# Mutations at the interface of a minibinder and a CheW-like domain

The target was a CheW-like domain-containing protein from Polyangiaceae: MRALVVRVRSWVCALPLAAVAETMRALDVRSLPGAPPFVRGLAVIRGAHVPVIDLAALLGVADGQRGARLVSVRVGERPLALEVDEVLGIKSLDPATLERTPPLVSQALPACVDSLGTLDGQSLALLETALLVPEAVWYFLRGAA

The starting design was a 72-residue minibinder: SLDGLTEKEKREVIKFAEDLLGEIVDSAKKNGDSKQFMRMIAFMLAQFFRKTGRGAIAYALMKAYEAYVAAQ

The two are predicted to dock like this:
Amino acid sequence: MRALVVRVRSWVCALPLAAVAETMRALDVRSLPGAPPFVRGLAVIRGAHVPVIDLAALLGVADGQRGARLVSVRVGERPLALEVDEVLGIKSLDPATLERTPPLVSQALPACVDSLGTLDGQSLALLETALLVPEAVWYFLRGAA
Amino acid sequence: SLDGLTEKEKREVIKFAEDLLGEIVDSAKKNGDSKQFMRMIAFMLAQFFRKTGRGAIAYALMKAYEAYVAAQ
Repeated sequence: MRALVVRVRSWVCALPLAAVAETMRALDVRSLPGAPPFVRGLAVIRGAHVPVIDLAALLGVADGQRGARLVSVRVGERPLALEVDEVLGIKSLDPATLERTPPLVSQALPACVDSLGTLDGQSLALLETALLVPEAVWYFLRGAA
Repeated sequence: SLDGLTEKEKREVIKFAEDLLGEIVDSAKKNGDSKQFMRMIAFMLAQFFRKTGRGAIAYALMKAYEAYVAAQ
């Protein structure tokens, strides 16, 4: 499969390329009182309010830094922006290496982590973009826009 | 640390951590017996557990990992 590879702190993550709309520099965000800690806030992208997700916080690796880049993705028709540290490029991933994550490991990580593997000797987490934001959080975000 | 847990809770956390390490080891064997792969998964999980308020599991996982490596 083809994926956009990004860095979030010391970890390398892969996003299915089919879900990616664009990448850009981090934007100013309007914070949302009451949102989960992994929700940075809302940014305006192409004239629409788009939730910005602190991917480091979502993955449990936040350290007080802000990510320098945003990756805009679509979950169905719903836009979402992921704050990451760096965009590393597009890579083809071997599905066999992505299916090696065992059941307990998969259950112990956030639902959005579909599989773990390696890319060029580095650890890699394949993310399922449909599972980044729980439906209850989507409901909250609609009310805040 | 396991401080503040009942003996039942300690046993449950240790068993979970040992089962989890077993899955990591089995996965590493399927991935060419890669010690680097095993270490990366164990450390990623421990970090995630620490940051999400499950420090007892993180501690137990790292202790199980260290014991496994020392026995190799």

The site combined a largely hydrophobic stretch of the target, from P102 to P110, with strand residues W11, L116 to T118, Q122 and S123, and an edge around L59 to V61. From the binder's first helix, L20 lay against target L104 and V105, while E23 hydrogen-bonded to their backbone. From its second helix, F37, M40, I41 and M44 covered the strands, L45, F48 and F49 met the hydrophobic stretch, and Q47 and K51 reached the edge.

All structures and binding changes described here were computed, and none was measured at the bench.

## Design 1: E23I and F48V

In the variant with E23I and F48V, the predicted interaction with the target was weakened. Binder E23 had hydrogen-bonded to the backbone of target L104 and V105, which an isoleucine side chain cannot do. Binder F48 had spanned target L59, G60 and A108 to P110, a long reach for valine. Either loss could have mattered, but the variant could not be placed reliably, so its contacts were unknown. The starting design was kept.

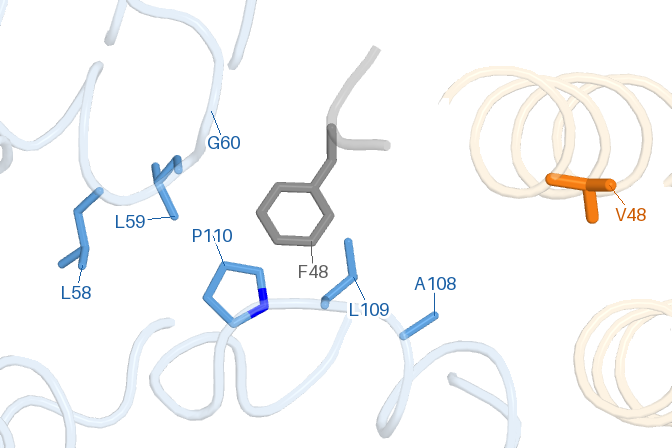
F48V laid onto the earlier pose near target L59, G60 and A108 to P110, with the old side chain gray, the new one orange and target residues blue. These views use one predicted model apiece and draw its polar contacts as dashes; the text goes by what most predictions agree on, which may be fewer bonds.

## Design 2: M40D

M40D greatly improved predicted affinity for the target. The methionine, in the binder's second helix, had rested against target Q122 and S123. Aspartate sat against target W11 and S123 and hydrogen-bonded to the serine, suggesting that this spot suited a short hydrogen-bond acceptor better than a long, greasy chain.

Elsewhere, binder N31 settled against target G117 and T118 and bonded to the T118 backbone. Binder Q36 lost its bond to the backbone of target G121, and binder F48 left target A108. M40D was carried forward.

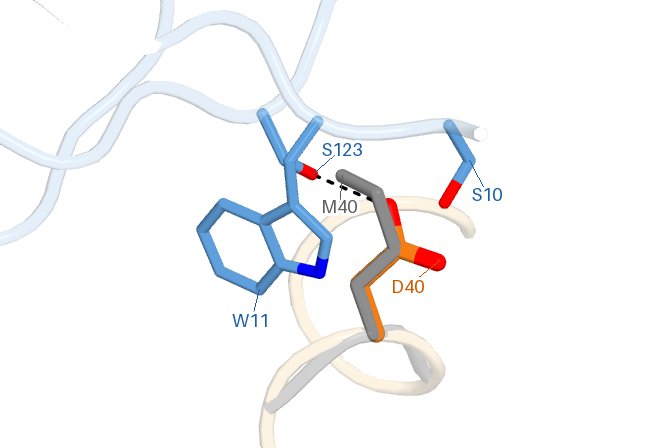
M40D beside target S10, W11 and S123, with the old binder laid onto the new pose.

## Design 3: D40K

After D40K, the binder was predicted to hold the target far more loosely than the best design so far did. Lysine found no stable partner in place of target W11 and S123, the binder shifted, and its N31 came away from target G117 and T118. A long, positive side chain cannot accept a hydrogen bond as aspartate does, which probably explained the loss. D40 stayed.

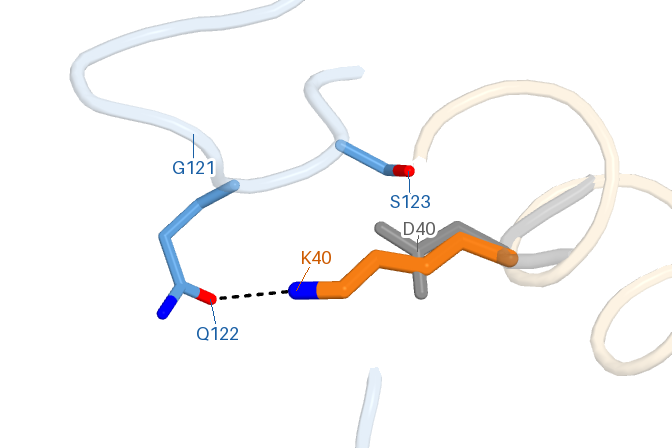
D40K near target G121, Q122 and S123, with the old binder laid onto the new pose.

## Design 4: F37L and K51R

Following F37L and K51R, the complex showed severely impaired predicted binding. At binder position 37, leucine kept target G117, T118 and S123 but exchanged L116 for W11. Further along the second helix, K51 had hydrogen-bonded to the backbone of target A57, whereas arginine only grazed target G60. Binder N31 also lost its hold on target T118. The missing backbone bonds were a plausible cause, though this design could not separate the mutations. Neither was kept.

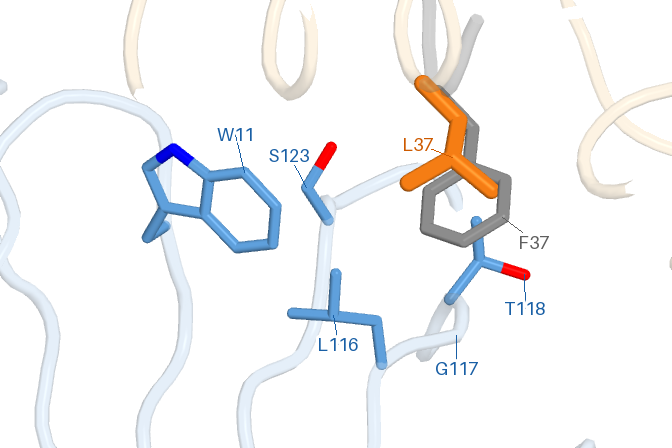
F37L among target W11, L116, G117, T118 and S123.

## Design 5: E23H and K30R

With E23H and K30R, both in the first helix, computed affinity fell sharply. Binder E23 had lain along target P102 to L104, and binder K30 against target E99. No trustworthy pose emerged for the variant. A carboxylate suits the exposed backbone NH groups near the start of a helix, as at target L104 and V105, and histidine may have been a poor substitute. The arginine could also have contributed, and both were dropped.

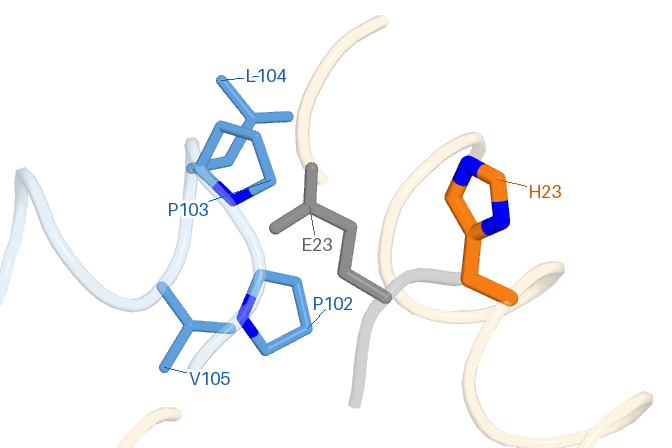
E23H laid onto the earlier pose beside target P102, P103, L104 and V105.

## Design 6: Q36E and L45F

In the variant carrying Q36E and L45F, the modelled interaction was much weaker. Binder Q36 had only brushed target S10 and S123, and glutamate made no lasting contact. Binder L45 had fitted against target V105, A108 and L109, whereas phenylalanine met P102, V105 and L116 with the binder docked differently. The ring may have been too bulky for the original arrangement, although an effect of the added charge could not be excluded. The pair was set aside.

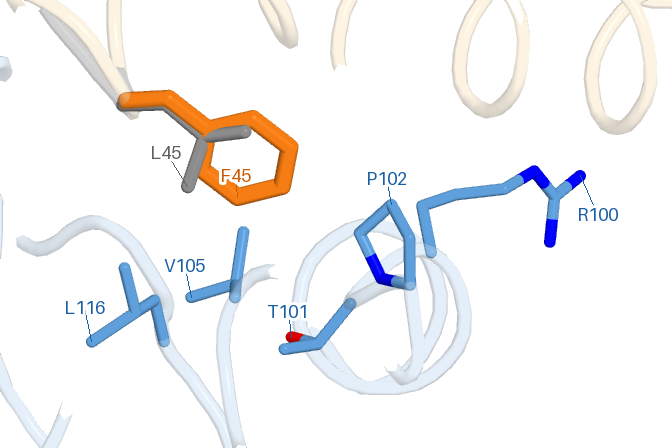
L45F near target P102, V105 and L116, with the old binder laid onto the new pose.

## Design 7: F37I and M44I

F37I with M44I greatly weakened predicted affinity. Binder F37 had covered target L116 to T118 and S123, while binder M44 leaned on target W11. Isoleucine branches close to the backbone and offers neither a flat ring nor methionine's flexibility, so it may have fitted these strands poorly. The new pose was too uncertain to test that idea or single out a mutation, and neither was retained.

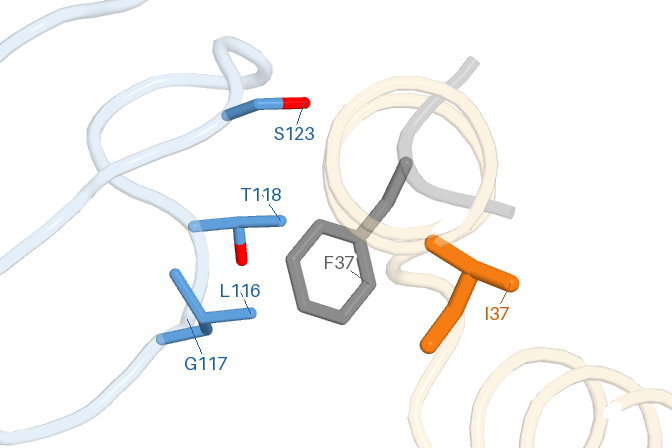
F37I laid onto the earlier pose against target L116, G117, T118 and S123.

## Design 8: S27I and F48N

After S27I and F48N, the binder was expected to hold the target more tightly than the best design so far did. In the first helix, S27 had touched only target P102, and the larger, nonpolar isoleucine reached E99 as well. In the second, asparagine gave up the ring's contacts with target L59 and G60, kept P110 and hydrogen-bonded to the backbone of A108.

Binder M44 gained target P110, while binder E23 and N31 lost target P103 and G117, respectively. Fuller packing, the new bond or both could have accounted for the gain. Both mutations were carried forward with M40D.

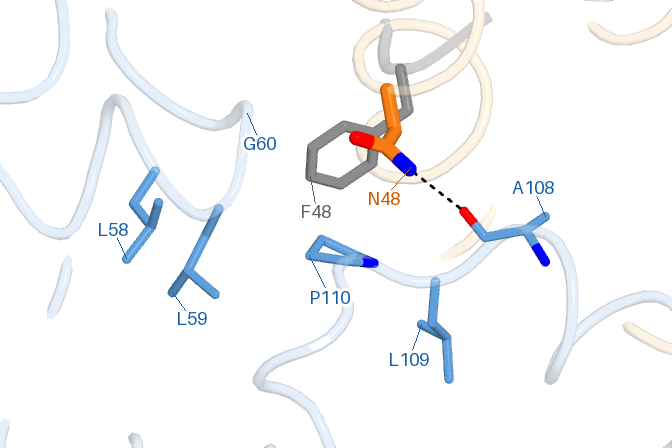
F48N between target L58 to G60 and A108 to P110.

## Design 9: D40I

Following D40I, the complex showed much poorer computed binding. In the best design so far, binder D40 hydrogen-bonded to target S10 as well as S123. Isoleucine still lay against target W11 and S123 but could form neither bond. Because the packing partners were unchanged, the result pointed to aspartate's polar interactions as its main contribution. D40 was retained.

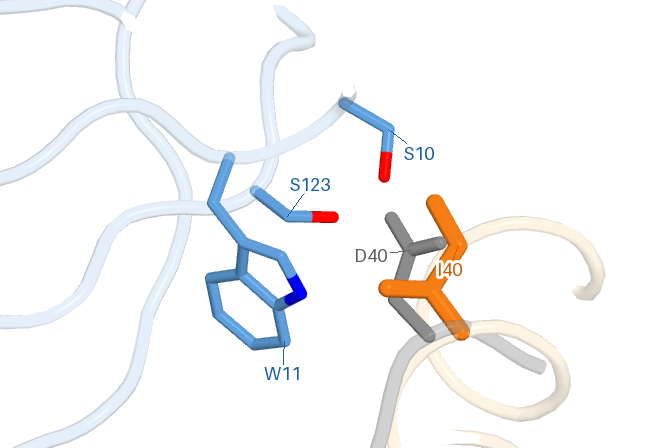
D40I beside target S10, W11 and S123.

## Design 10: F37L

With F37L alone, predicted affinity stayed about where it was. Leucine lost target L116 but kept W11, G117, T118 and S123, so an aromatic ring seemed dispensable here. Binder N31 regained target G117, and binder M44 lost target P110. The result cast suspicion on K51R in design 4, although the surrounding sequence had changed since then. The best design so far kept F37.

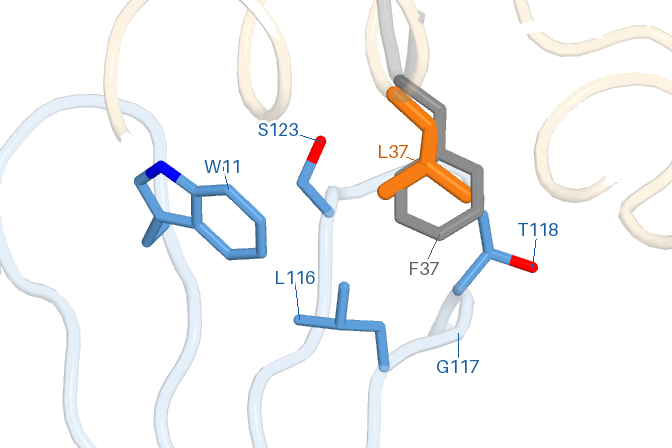
F37L against target W11, L116 to T118 and S123.

## Design 11: Q47S

In the Q47S variant, the predicted interaction was essentially preserved. Binder Q47, in the second helix, had touched target G60, and serine kept that contact while adding a hydrogen bond to its backbone. A bond at the edge of an interface may do little more than replace one to water, which could explain the lack of a gain. The mutation was not adopted.

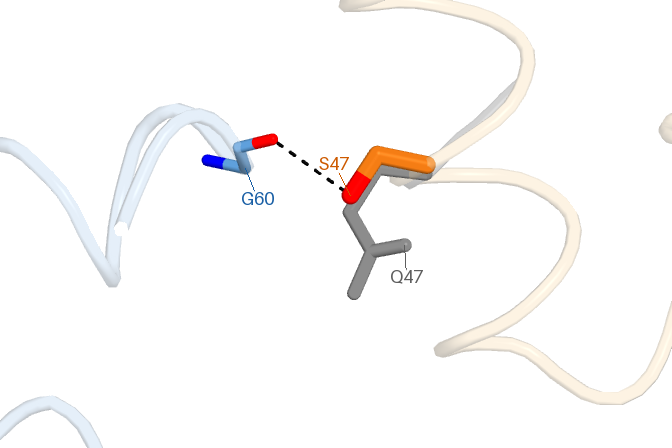
Q47S next to target G60.

## Design 12: F49L

F49L left computed affinity roughly as it was. Both side chains reached target A108 from the second helix, and leucine apparently supplied enough nonpolar surface for so small a partner. Binder K30 gained a salt bridge with target E99, binder N31 picked up target G117, and binder M44 moved from target P110 to L109. Against that, binder N48 lost its bond to the target A108 backbone. These changes may have cancelled out, and F49 stayed.

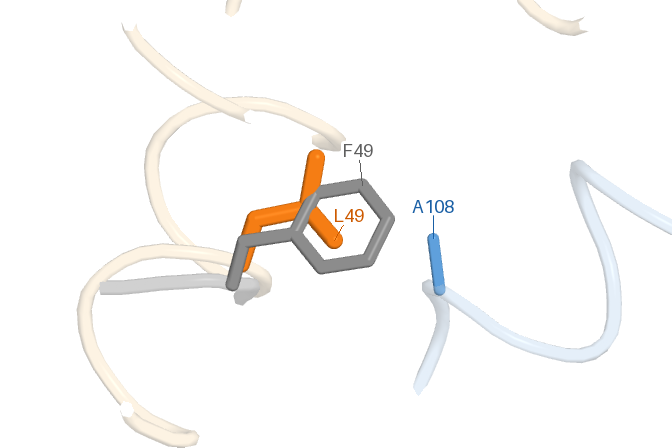
F49L next to target A108.

## Design 13: D19E and Q47S

After D19E and Q47S, the binder was predicted to hold on about as tightly as the best design so far did. At position 19 in the first helix, either acid merely skimmed target L104, whose nonpolar side chain had little to offer a carboxylate. Binder S47 again bonded to the backbone of target G60 without evident benefit. Neither mutation was carried forward.

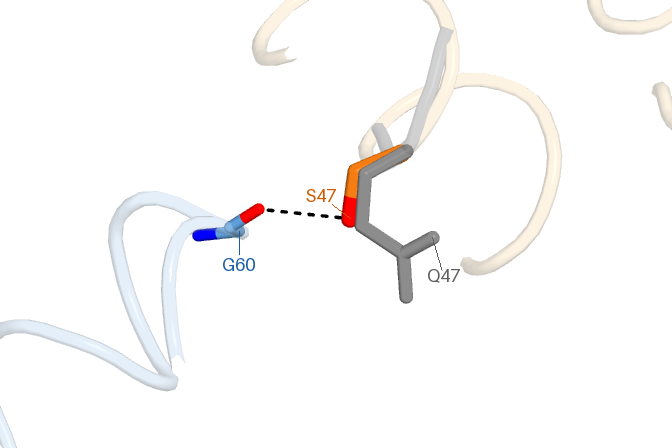
Q47S in the double mutant, beside target G60.

## Design 14: D40Y

Following D40Y, modelled binding was badly impaired. Tyrosine touched target S123 but lost W11 and the hydrogen bonds to S10 and S123. Binder N31 also left target T118, and binder F37 left target W11. New contacts from binder E23 to target P103, and from binder M44 to target L109 and L116, did not compensate. Tyrosine can form hydrogen bonds, but its hydroxyl probably lay too far out to replace the compact carboxylate. D40 was kept.

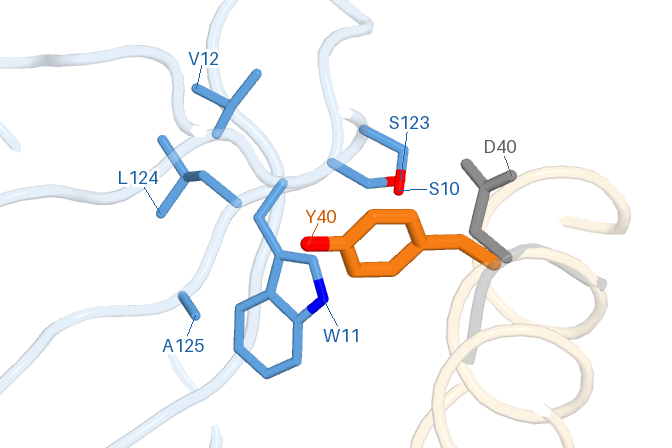
D40Y near target S10 to V12 and S123 to A125, with the old binder laid onto the new pose.

## Design 15: Q36N

With Q36N, expected affinity hardly moved. Binder Q36, early in the second helix, had made glancing contact with target S10 and S123, and the shorter amide brushed only S123. There was presumably little to lose by trimming it. The best design so far was unchanged.

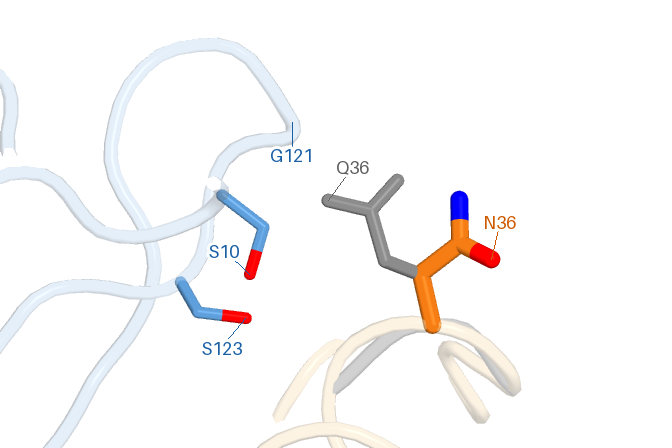
Q36N near target S10, G121 and S123.

## Design 16: L45K and N48V

In the variant with L45K and N48V, the predicted interaction was greatly weakened. Binder L45 had faced the nonpolar target residues V105, A108 and L109, where burying a lysine would probably be costly. Valine at binder position 48 removed the amide that had bonded to the target A108 backbone. With no dependable pose and both changes made together, these remained untested explanations. Both mutations were discarded.

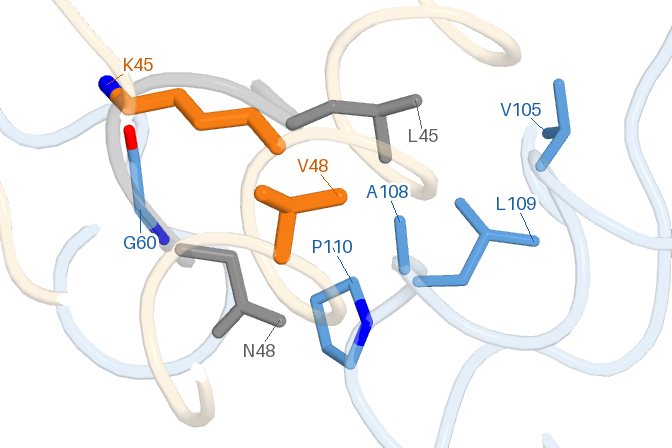
L45K and N48V laid onto the earlier pose near target G60, V105 and A108 to P110.

## Design 17: F37L and L45A

F37L with L45A improved predicted affinity. Binder L37 again kept target W11, G117, T118 and S123 while losing L116. At binder position 45, alanine gave up target V105 and only grazed A108 and L109. Meanwhile, binder L20 reached target A108, binder K30 turned its contact with target E99 into a salt bridge, and binder N31 regained target G117. Binder M44 lost target V61.

F37L alone had made little difference to the same parent, so the gain implicated L45A, either by itself or in concert with L37. The smaller side chain may have let the first helix settle more snugly onto the target. Both mutations were kept.

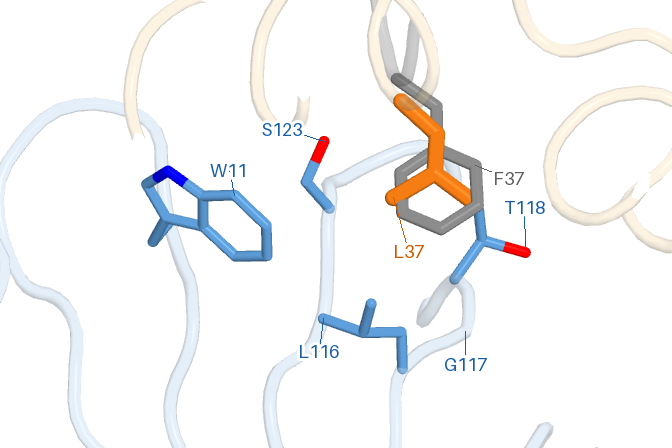
F37L in the variant also carrying L45A, among target W11, L116 to T118 and S123.

## The best design and what the target favored

Design 17 was the best overall, carrying S27I, F37L, M40D, L45A and F48N. It had a confidently modelled interface and was predicted to bind far better than the start.

Its sequence was: SLDGLTEKEKREVIKFAEDLLGEIVDIAKKNGDSKQLMRDIAFMAAQNFRKTGRGAIAYALMKAYEAYVAAQ

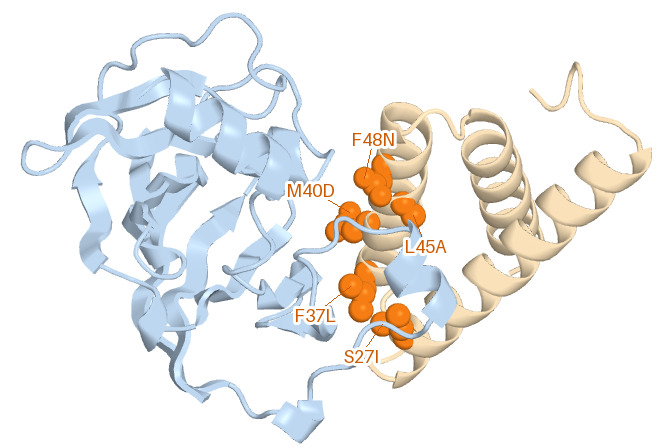
The whole final complex, with the target pale blue, the binder pale orange and the side chains that differ from the start as orange spheres.

The predictions most clearly favored aspartate at binder position 40, hydrogen-bonded to target S10 and S123. Methionine, lysine, isoleucine and tyrosine all fared far worse. Around it, the favored second helix was hydrophobic, with leucine or phenylalanine at 37 over the target strands, and I41 and M44 against target W11 and L109. Binder I41 was never varied, so its role rested on contacts alone.

On the binder's first helix, the favored arrangement placed F16 and L20 against target L104, E23 on the backbone of target L104 and V105, and K30 opposite target E99. Binder N31, just beyond, bonded to the target T118 backbone. A nonpolar isoleucine at binder position 27 and a hydrogen-bonding asparagine at 48 were favored as a pair, as was a small alanine at 45 alongside L37. Binder positions 19, 36, 47 and 49 tolerated modest changes without benefit.

Above all, the predictions argued against replacing binder D40. Less firmly, because the evidence came from paired mutations, they argued against removing the carboxylate at 23, putting bulk or charge at 45, using β-branched residues at 37, 44 or 48, and placing arginine at 51.